User: The target is the Pseudomonas alginate biosynthesis protein AlgF: MFTTIAAMGVSTTLMAAEFALYPTGPSADSAFIRFVNASPAPLDVVAQPGQAPLLLEAAQPVSLLFPVDSSKPVKGTLVSGGQKLPIDLKIEPSEFVTVFAVPDGAGIQQAVVREPDTDFNALKASLAFFNVDASCADAALLAAGRNAELFKSVPVNTAQRRLINPVQLSVQLVCANANVGAALDLGQLKAGERYSVMLVPSANGPRLLHATDTLSH

The starting nanobody, numbered sequentially like the target, is: QVQLQESGGGLVQPGGSLRLSCAASGYGGLVLLMNWVRQAPGEGREWVSGIMVYPNVKYYADSVKGRFTIARDNVKNTLYLLMDSLKSDDTAVYYCARIEQLYKMNKTYAYWGQGTQVTVSS

A model of the two together, with the target as the first chain:
């Protein structure tokens, strides 16, 4: 005479755990670094001796955002035209840092810009303006054709970021209350995307670079 | 393709609580943004709350701050919205939305659920 008492716990488990089979991205606590070559000469970014460099040329001057371990200094070397500049940065957890190679006489110097905290709305586009050209007094950026002020008086070696509607956008650089150069067409901005416009020096005066902010993964 | 399915909506009295769930299935890219968006009858969409996955920060619209809590379970690939102290103005269809970055092309795609109705009777 067999008496089987089965305690049945009915558990309906949603199989969402199988998404752990996807390749995972970087740790959510990661800090991020990117590099920008504002020089006309090619730039190599070298993490360790003997490793293949990250090459940034005039046609593609802005790198991806790379995750880094914020518990250690970020070390490496900027190499341009035989000149070597060390990278040795303490980056805080969750921080985004952009390292510029900026023309300085016959060579380069580095400028490091840390992004500020910003508001979030995934129905909007996020636009940043970086200034690494000290010659542009009272650096400002307008929405071209509307004279709407996007950014005003951005200090050198800083960035500002704001939310804007996801529109077709061209931008106009302003230095000392005067338009500088032609308007830059950013195209159609998308909700939930992040964009950067970067004021850099050049032989022909202040100029703009731009990128869609993209994580390496 | 990623598919998103909301659940947990329903009819509730003012001052009541609900928990919305958004289960994700299928294959996609790197998840950048996870969101709740609502639309009341005759109105445009209103962003409610979101998670920016990098650097893993939660955000709330002023209209819901202190009353709503966003949460995620990465193992179950599920996003939650815990709604407390509900008001008649919270009556809407609630959608989850997700922005992912595709591996190869540095391109993003937006995915939306079909929505779940929340009705706060007055």
């Amino acid at each position: 005479m067999f008496t089987t008492i089965a305690a049945m716990g009915v558990s309906t488990t949603l199989m969402a755990a199988e998404f752990a089979l996807y390749p995972t991205g970087p740790s959510a606590d990661s800090a991020f670094i990117r590099f920008v070559n504002a020089s006309p000469a090619p730039l190599d970014v070298v993490a360790q001796p003997g490793q293949a460099p990250l090459l940034l040329e005039a046609a593609q001057p802005v790198s991806l955002l790379f995750p880094v371990d914020s518990s250690k200094p970020v070390k490496g070397t900027l190499v341009s035209g035989g000149q070597k500049l060390p990278i040795d940065l303490k980056i805080e957890p969750s921080e985004f840092v952009t390292v510029f190679a900026v023309p300085d006489g016959a060579g380069i110097q580095q400028a490091v810009v840390r992004e500020p905290d910003t508001d979030f709305n995934a129905l909007k586009a996020s636009l940043a303006f970086f200034n690494v050209d000290a010659s542009c007094a009272d650096a400002a950026l307008l929405a071209a054709g509307r004279n709407a002020e996007l950014f005003k008086s951005v200090p050198v070696n800083t960035a500002q970021r704001r939310l804007i509607n996801p529109v077709q956008l061209s931008v106009q650089l302003v230095c000392a209350n005067a338009n500088v150069g032609a308007a830059l067409d950013l195209g159609q901005l998308k909700a939930g995307e992040r964009y950067s416009v970067m004021l850099v020096p050049s032989a022909n005066g202040p100029r703009l670079l731009h990128a869609t902010d993209t994580l390496s993964h | 393709q990623v598919q998103l399915q909301e659940s947990g909506g329903g009819l509730v009295q003012p001052g009541g609580s609900l928990r919305l769930s958004c289960a994700a299935s299928g294959y996609g890219g790197l998840v950048l943004l996870m969101n709740w968006v609502r639309q009341a009858p005759g109105e445009g969409r209103e962003w409610v709350s979101g998670i920016m996955v990098y650097p893993n920060v939660k955000y709330y619209a002023d209209s819901v701050k202190g009353r709503f809590t966003i949460a995620r379970d990465n193992v179950k690939n599920t996003l939650y919205l815990l709604m407390d102290s509900l008001k008649s103005d919270d009556t809407a269809v609630y959608y989850c939305a997700r922005i992912e970055q595709l591996y190869k092309m540095n391109k993003t795609y937006a995915y939306w659920g079909q929505g779940t109705q929340v009705t706060v009777s007055s």

Reply: Every structure and outcome here is a prediction, and none rests on measurement.

User: What happens with lysine in place of the binder's Val57 and arginine in place of Ala110?

Reply: Neither original residue has a steady target contact. Predicted affinity increases greatly, and this design becomes the parent. In a shifted pose, Lys57 forms a salt bridge with target Asp117, while Arg110 forms one with target Glu193, lies against Lys190 and hydrogen-bonds to the Ala191 backbone. Complementary charge probably helps, though neither change is isolated.

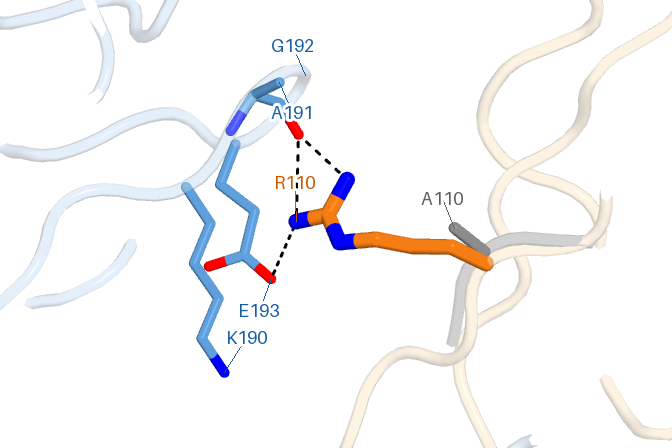
Arginine (orange) in place of Ala110 (gray), with target Lys190, Ala191 and Glu193 (blue). In every panel, a dashed line is a polar contact in that particular model; the text goes by what most predictions agree on, which may be fewer bonds.

User: And alanine in place of Tyr54, with tyrosine in place of Pro55?

Reply: In CDR2, Tyr54 rests against target Pro26, Phe32 and Leu215, and Pro55 against target Ser94 and Phe96. Predicted binding is much weaker. Ala54 keeps only Phe32, while Tyr55 meets both phenylalanines. A ring one position along apparently cannot compensate.

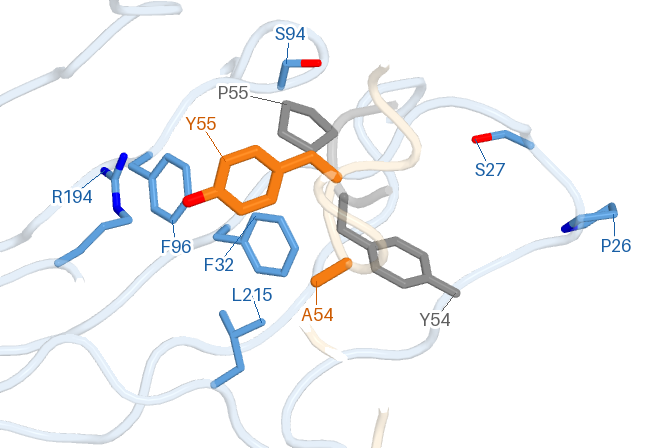
Ala54 and Tyr55 variants, with target Pro26, Phe32 and Phe96.

User: What about arginine in place of Tyr54 and threonine in place of Lys104?

Reply: Tyr54 covers that same nonpolar patch; Lys104, in CDR3, has no lasting contact. Predicted affinity decreases sharply. Arg54 touches target Phe32 and Pro67 but misses Pro26 and Leu215, and Thr104 stays free. Losing the ring is the likelier cause.

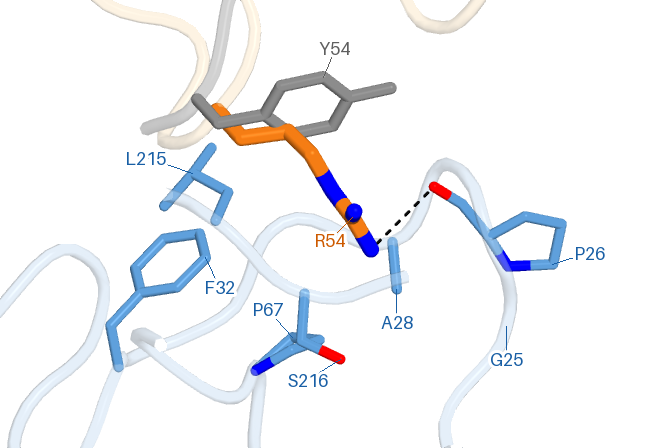
Arginine in place of Tyr54, with target Pro26, Phe32 and Pro67.

User: Serine in place of Leu102 and threonine in place of Met105?

Reply: In CDR3, Leu102 grazes target His217 and Met105 has no steady partner. The pair is predicted to boost binding and is carried forward. Neither gains contacts, but as the pose shifts, binder Asn106 hydrogen-bonds to target His217 and binder Thr108 settles against target Glu193. The benefit may be indirect.

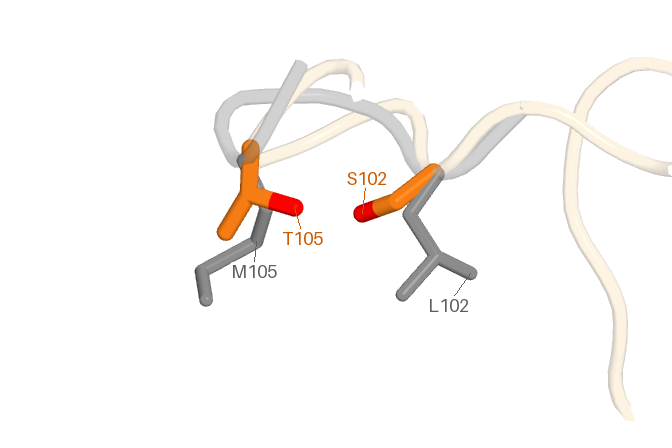
Serine and threonine in place of Leu102 and Met105.

User: Leucine in place of both Gly28 and Gly29?

Reply: These CDR1 glycines make no stable contact. The design is predicted to bind far worse. Leu28 merely brushes target Glu18, and contacts reshuffle elsewhere, with binder Met52 leaving target Phe120. The loop may need glycine's flexibility.

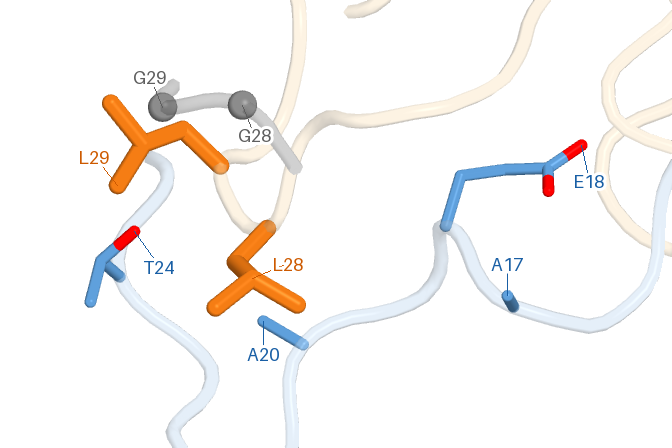
Leucines in place of Gly28 and Gly29, with target Glu18.

User: Phenylalanine in place of both Asn56 and Asn106?

Reply: Asn56 skims target Ser27 and Ala28; Asn106 touches target Thr214 and hydrogen-bonds to His217. Predicted affinity is about the same, so the parent stays. Phe56 gains packing and a backbone hydrogen bond with Ala28, and Phe106 spans target Glu18, Leu64, Thr214 and His217. These gains may only offset the lost hydrogen bond.

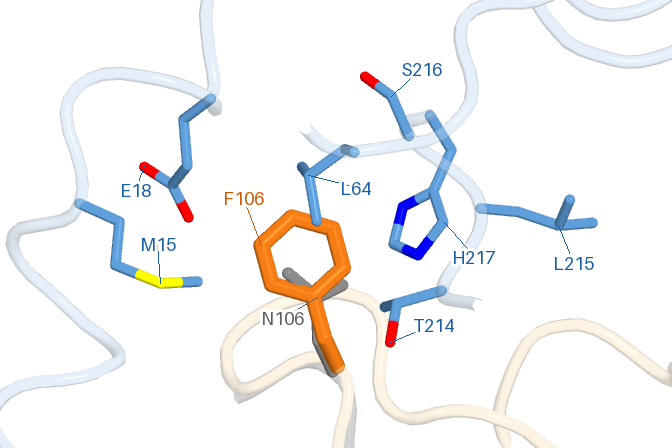
Phenylalanine in place of Asn106, with target Leu64, Thr214 and His217.

User: How about serine in place of Leu33 and tyrosine in place of Asn106?

Reply: Leu33, in CDR1, contacts target Phe120 and Gly192, and Asn106 target Thr214 and His217. Predicted binding is stronger, making this the parent. Ser33 retains Phe120, while Tyr106 covers target Leu64, Thr214 and His217. The ring's broader packing plausibly helps, but so might the smaller residue at 33.

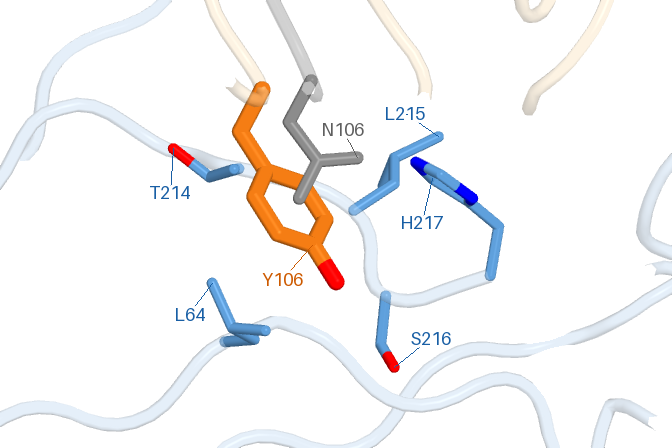
Tyrosine in place of Asn106, with target Leu64, Thr214 and His217.

User: Alanine in place of Gly26 and asparagine in place of Tyr27?

Reply: Of these CDR1 residues, only Tyr27 reaches the target, lightly, at Glu18 and Phe19. Predicted binding holds level, and the parent stays. Neither replacement engages the target. Binder Lys57 loses its salt bridge, suggesting that it is dispensable here.

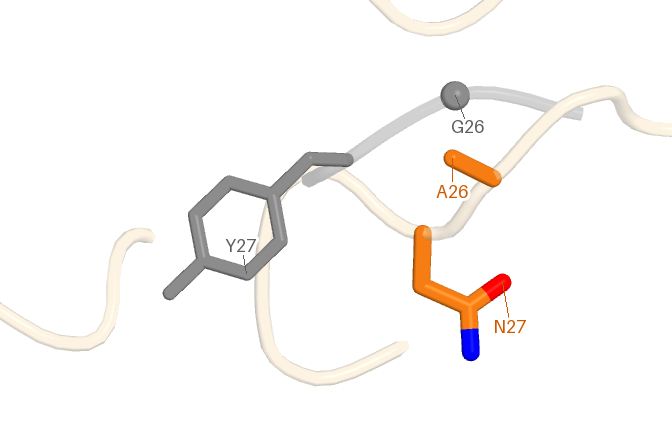
Alanine and asparagine in place of Gly26 and Tyr27.

User: Glutamate in place of Tyr54 and phenylalanine in place of Tyr103?

Reply: Besides its packing, Tyr54 now hydrogen-bonds to the target's Pro26 backbone; Tyr103 leans on target His217. These changes are predicted to diminish binding. Glu54 hydrogen-bonds to target Ser30 and keeps Phe32, but loses Pro26 and Leu215, while Phe103 disengages. Both losses could matter.

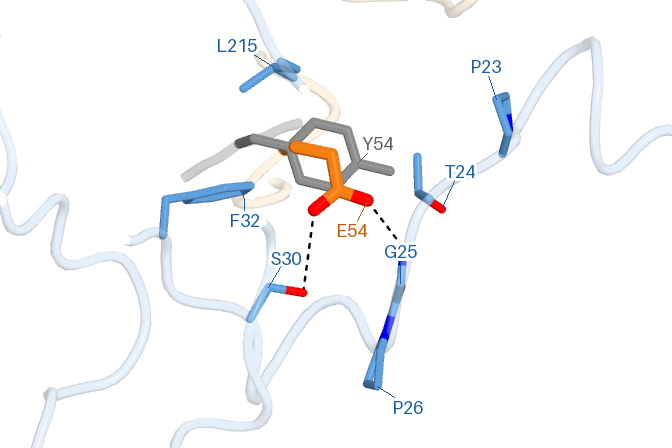
Glutamate in place of Tyr54, with target Pro26, Ser30 and Phe32.

User: Alanine in place of Ser33 and lysine in place of Met52?

Reply: Both originals sit against target Phe120. Predicted affinity decreases greatly. Ala33 loses that contact, while Lys52 keeps it and forms a salt bridge with target Asp117. Placing charge beside the ring may cost more than the bridge returns, and the shifted pose sheds binder Tyr54's hydrogen bond.

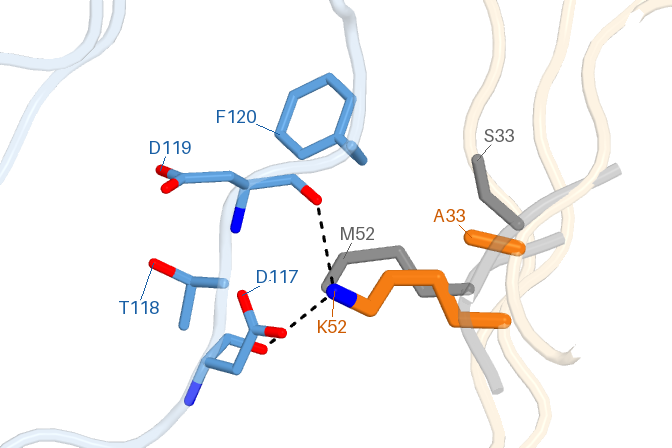
Lys52 and Ala33 variants, with target Asp117 and Phe120.

User: What of leucine in place of Gly26 and serine in place of Leu30?

Reply: Gly26 has no regular partner, whereas Leu30 nestles against target Leu215 and His217. The design is predicted to bind worse. Ser30 hydrogen-bonds to the His217 backbone, probably a poor exchange for nonpolar packing. Leu26 adds no contact but could alter the loop.

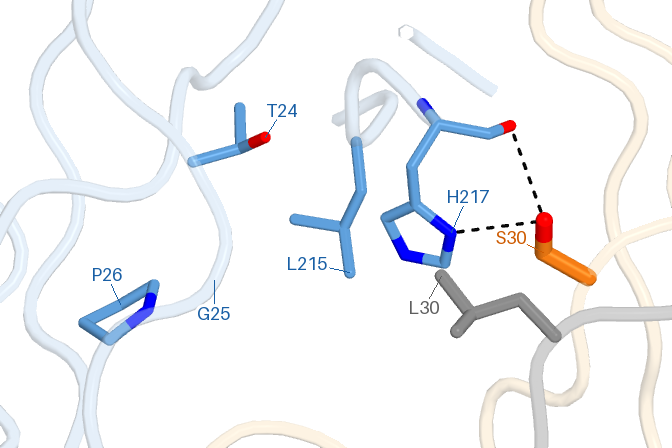
Serine in place of Leu30, with target Leu215 and His217.

User: Isoleucine in place of Met52 and glutamate in place of Tyr106?

Reply: Met52 meets target Phe120, and Tyr106 target Leu64, Thr214 and His217. Predicted binding is weaker. Ile52 preserves its contact, but Glu106 loses His217. A carboxylate likely suits this partly nonpolar surface less than a ring does, though isoleucine may contribute.

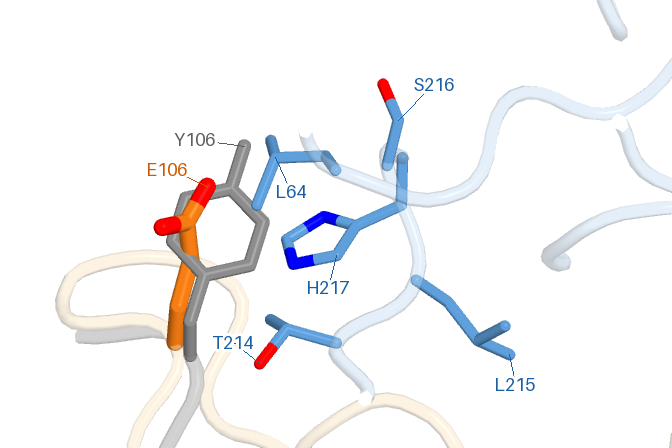
Glutamate in place of Tyr106, with target Leu64, Thr214 and His217.

User: Arginine in place of Asn56 and methionine in place of Arg110?

Reply: Asn56 touches target Ala28, and in this parent Arg110 only grazes target Ala191. Predicted affinity hardly moves, so neither change is kept. Arg56 rests on Ala28 and Met110 on Ala191. With Arg110's salt bridge already gone, there is presumably little to lose.

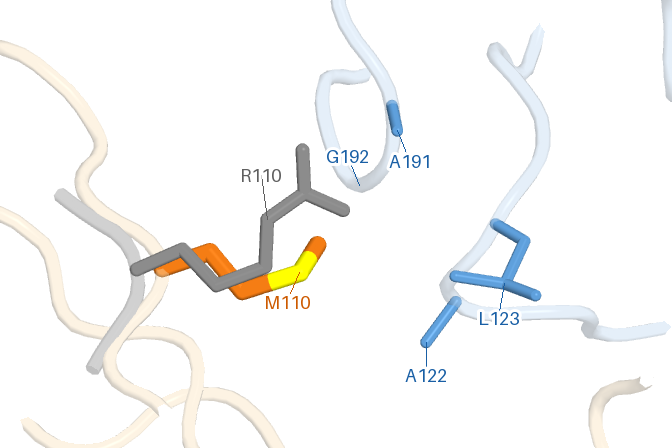
Methionine in place of Arg110, with target Ala191 and Gly192.

User: Arginine in place of Tyr54 and glutamate in place of Pro55?

Reply: Tyr54 holds target Pro26, Phe32 and Leu215; Pro55 adjoins target Ser94 and Phe96. Predicted affinity decreases. Arg54 keeps Phe32 and Leu215 but loses Pro26. Glu55 makes a backbone hydrogen bond with Ser94 and lies against both phenylalanines, probably an unfavorable setting for charge.

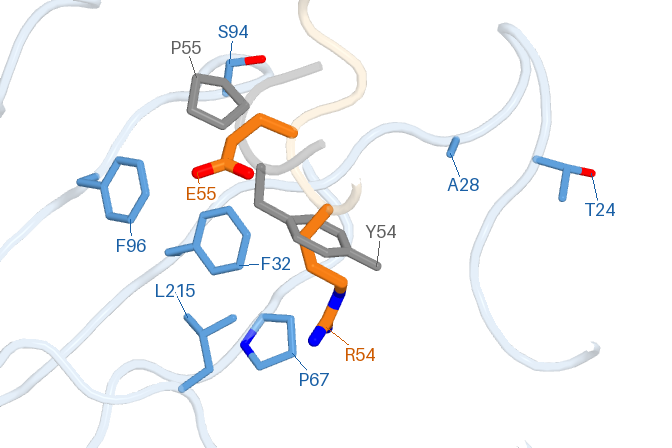
Arg54 and Glu55 variants, with target Phe32, Ser94 and Phe96.

User: Glycine in place of Val53 and glutamine in place of Ser102?

Reply: Val53 just brushes target Ala28, and Ser102 target His217. Predicted binding is far weaker, and the binder cannot be placed reliably. Such slight contacts do not explain this; glycine might loosen CDR2.

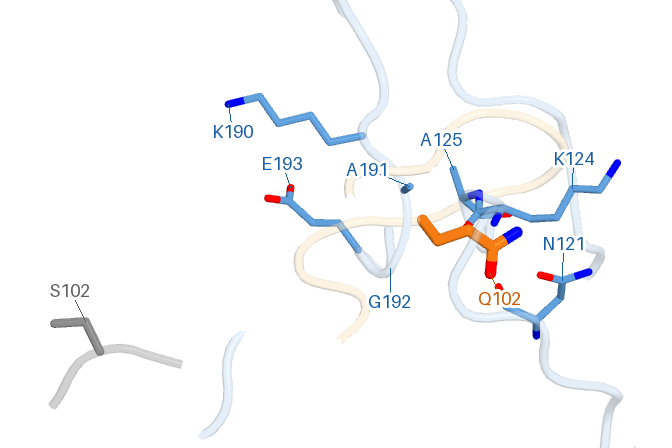
Glutamine in place of Ser102, overlaid on the parent's pose, with target Ala191 and Glu193.

User: Serine in place of Gly50 and isoleucine in place of Val53?

Reply: These CDR2 residues lightly touch target Phe120 and Ala28, respectively. Predicted binding is essentially unchanged, and the parent stays. Ser50 fits more closely against Phe120, while Ile53 remains peripheral. That gain may balance the loss of binder Lys57's salt bridge and Leu30's contact with target His217.

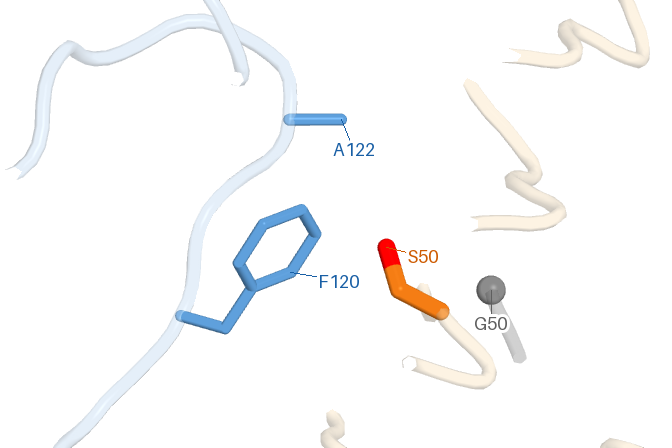
Serine in place of Gly50, with target Phe120 and Ala122.

User: Phenylalanine in place of Gly26 and aspartate in place of Asn35?

Reply: Gly26 lacks a steady contact, and Asn35 abuts target Ala122. The pair is predicted to diminish binding severely. No trustworthy pose emerges, so the cause is uncertain: aspartate might bury a charge, or phenylalanine might distort CDR1.

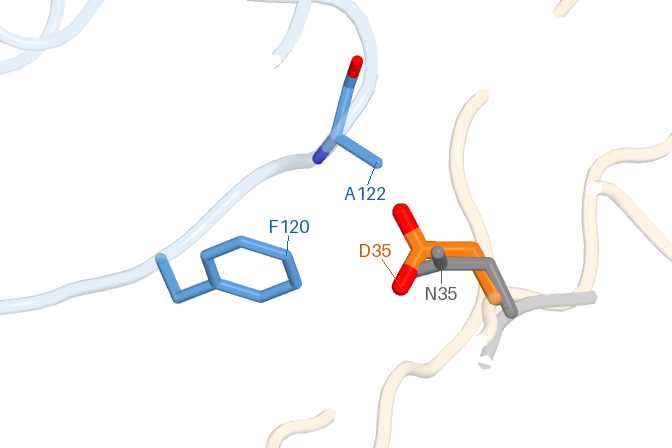
Aspartate in place of Asn35, overlaid on the parent's pose, with target Phe120 and Ala122.

User: Which design is best overall?

Reply: The one carrying Ser33, Lys57, Ser102, Thr105, Tyr106 and Arg110. It is predicted to bind far better than the start, with a confidently modelled interface: QVQLQESGGGLVQPGGSLRLSCAASGYGGLVLSMNWVRQAPGEGREWVSGIMVYPNKKYYADSVKGRFTIARDNVKNTLYLLMDSLKSDDTAVYYCARIEQSYKTYKTYRYWGQGTQVTVSS

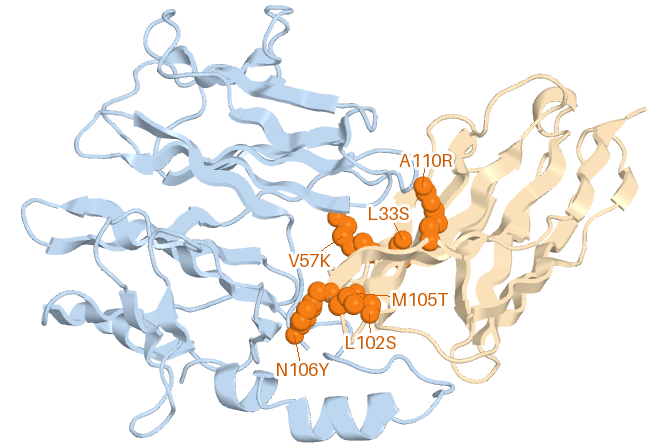
The final complex, with the target pale blue, the binder pale orange and changed side chains as orange spheres.

User: What does AlgF want from a binder?

Reply: The predictions favor mostly uncharged packing. Binder Tyr54 and Pro55 suit the target's Pro26, Phe32, Phe96 and Leu215. A nonpolar residue at binder position 30 and tyrosines at 103 and 106 cover the target's Thr214 to His217 stretch. Binder Ser33, Met52 and Tyr59 surround target Phe120, and framework Val37, Trp47 and Trp112 meet target Leu123, although the framework and Tyr59 are never varied.

Small polar residues at binder positions 102 and 105 are favored as a pair. So are positive charges at 57 and 110, though their salt bridges seem dispensable later. Position 56 appears tolerant.

The predictions argue against replacing Tyr54, shrinking Leu30, adding bulk at 28 and 29, putting glycine at 53 with glutamine at 102, or introducing charge at 35, 52, 55 or 106. Because the changes come in pairs, each single-position preference remains an inference.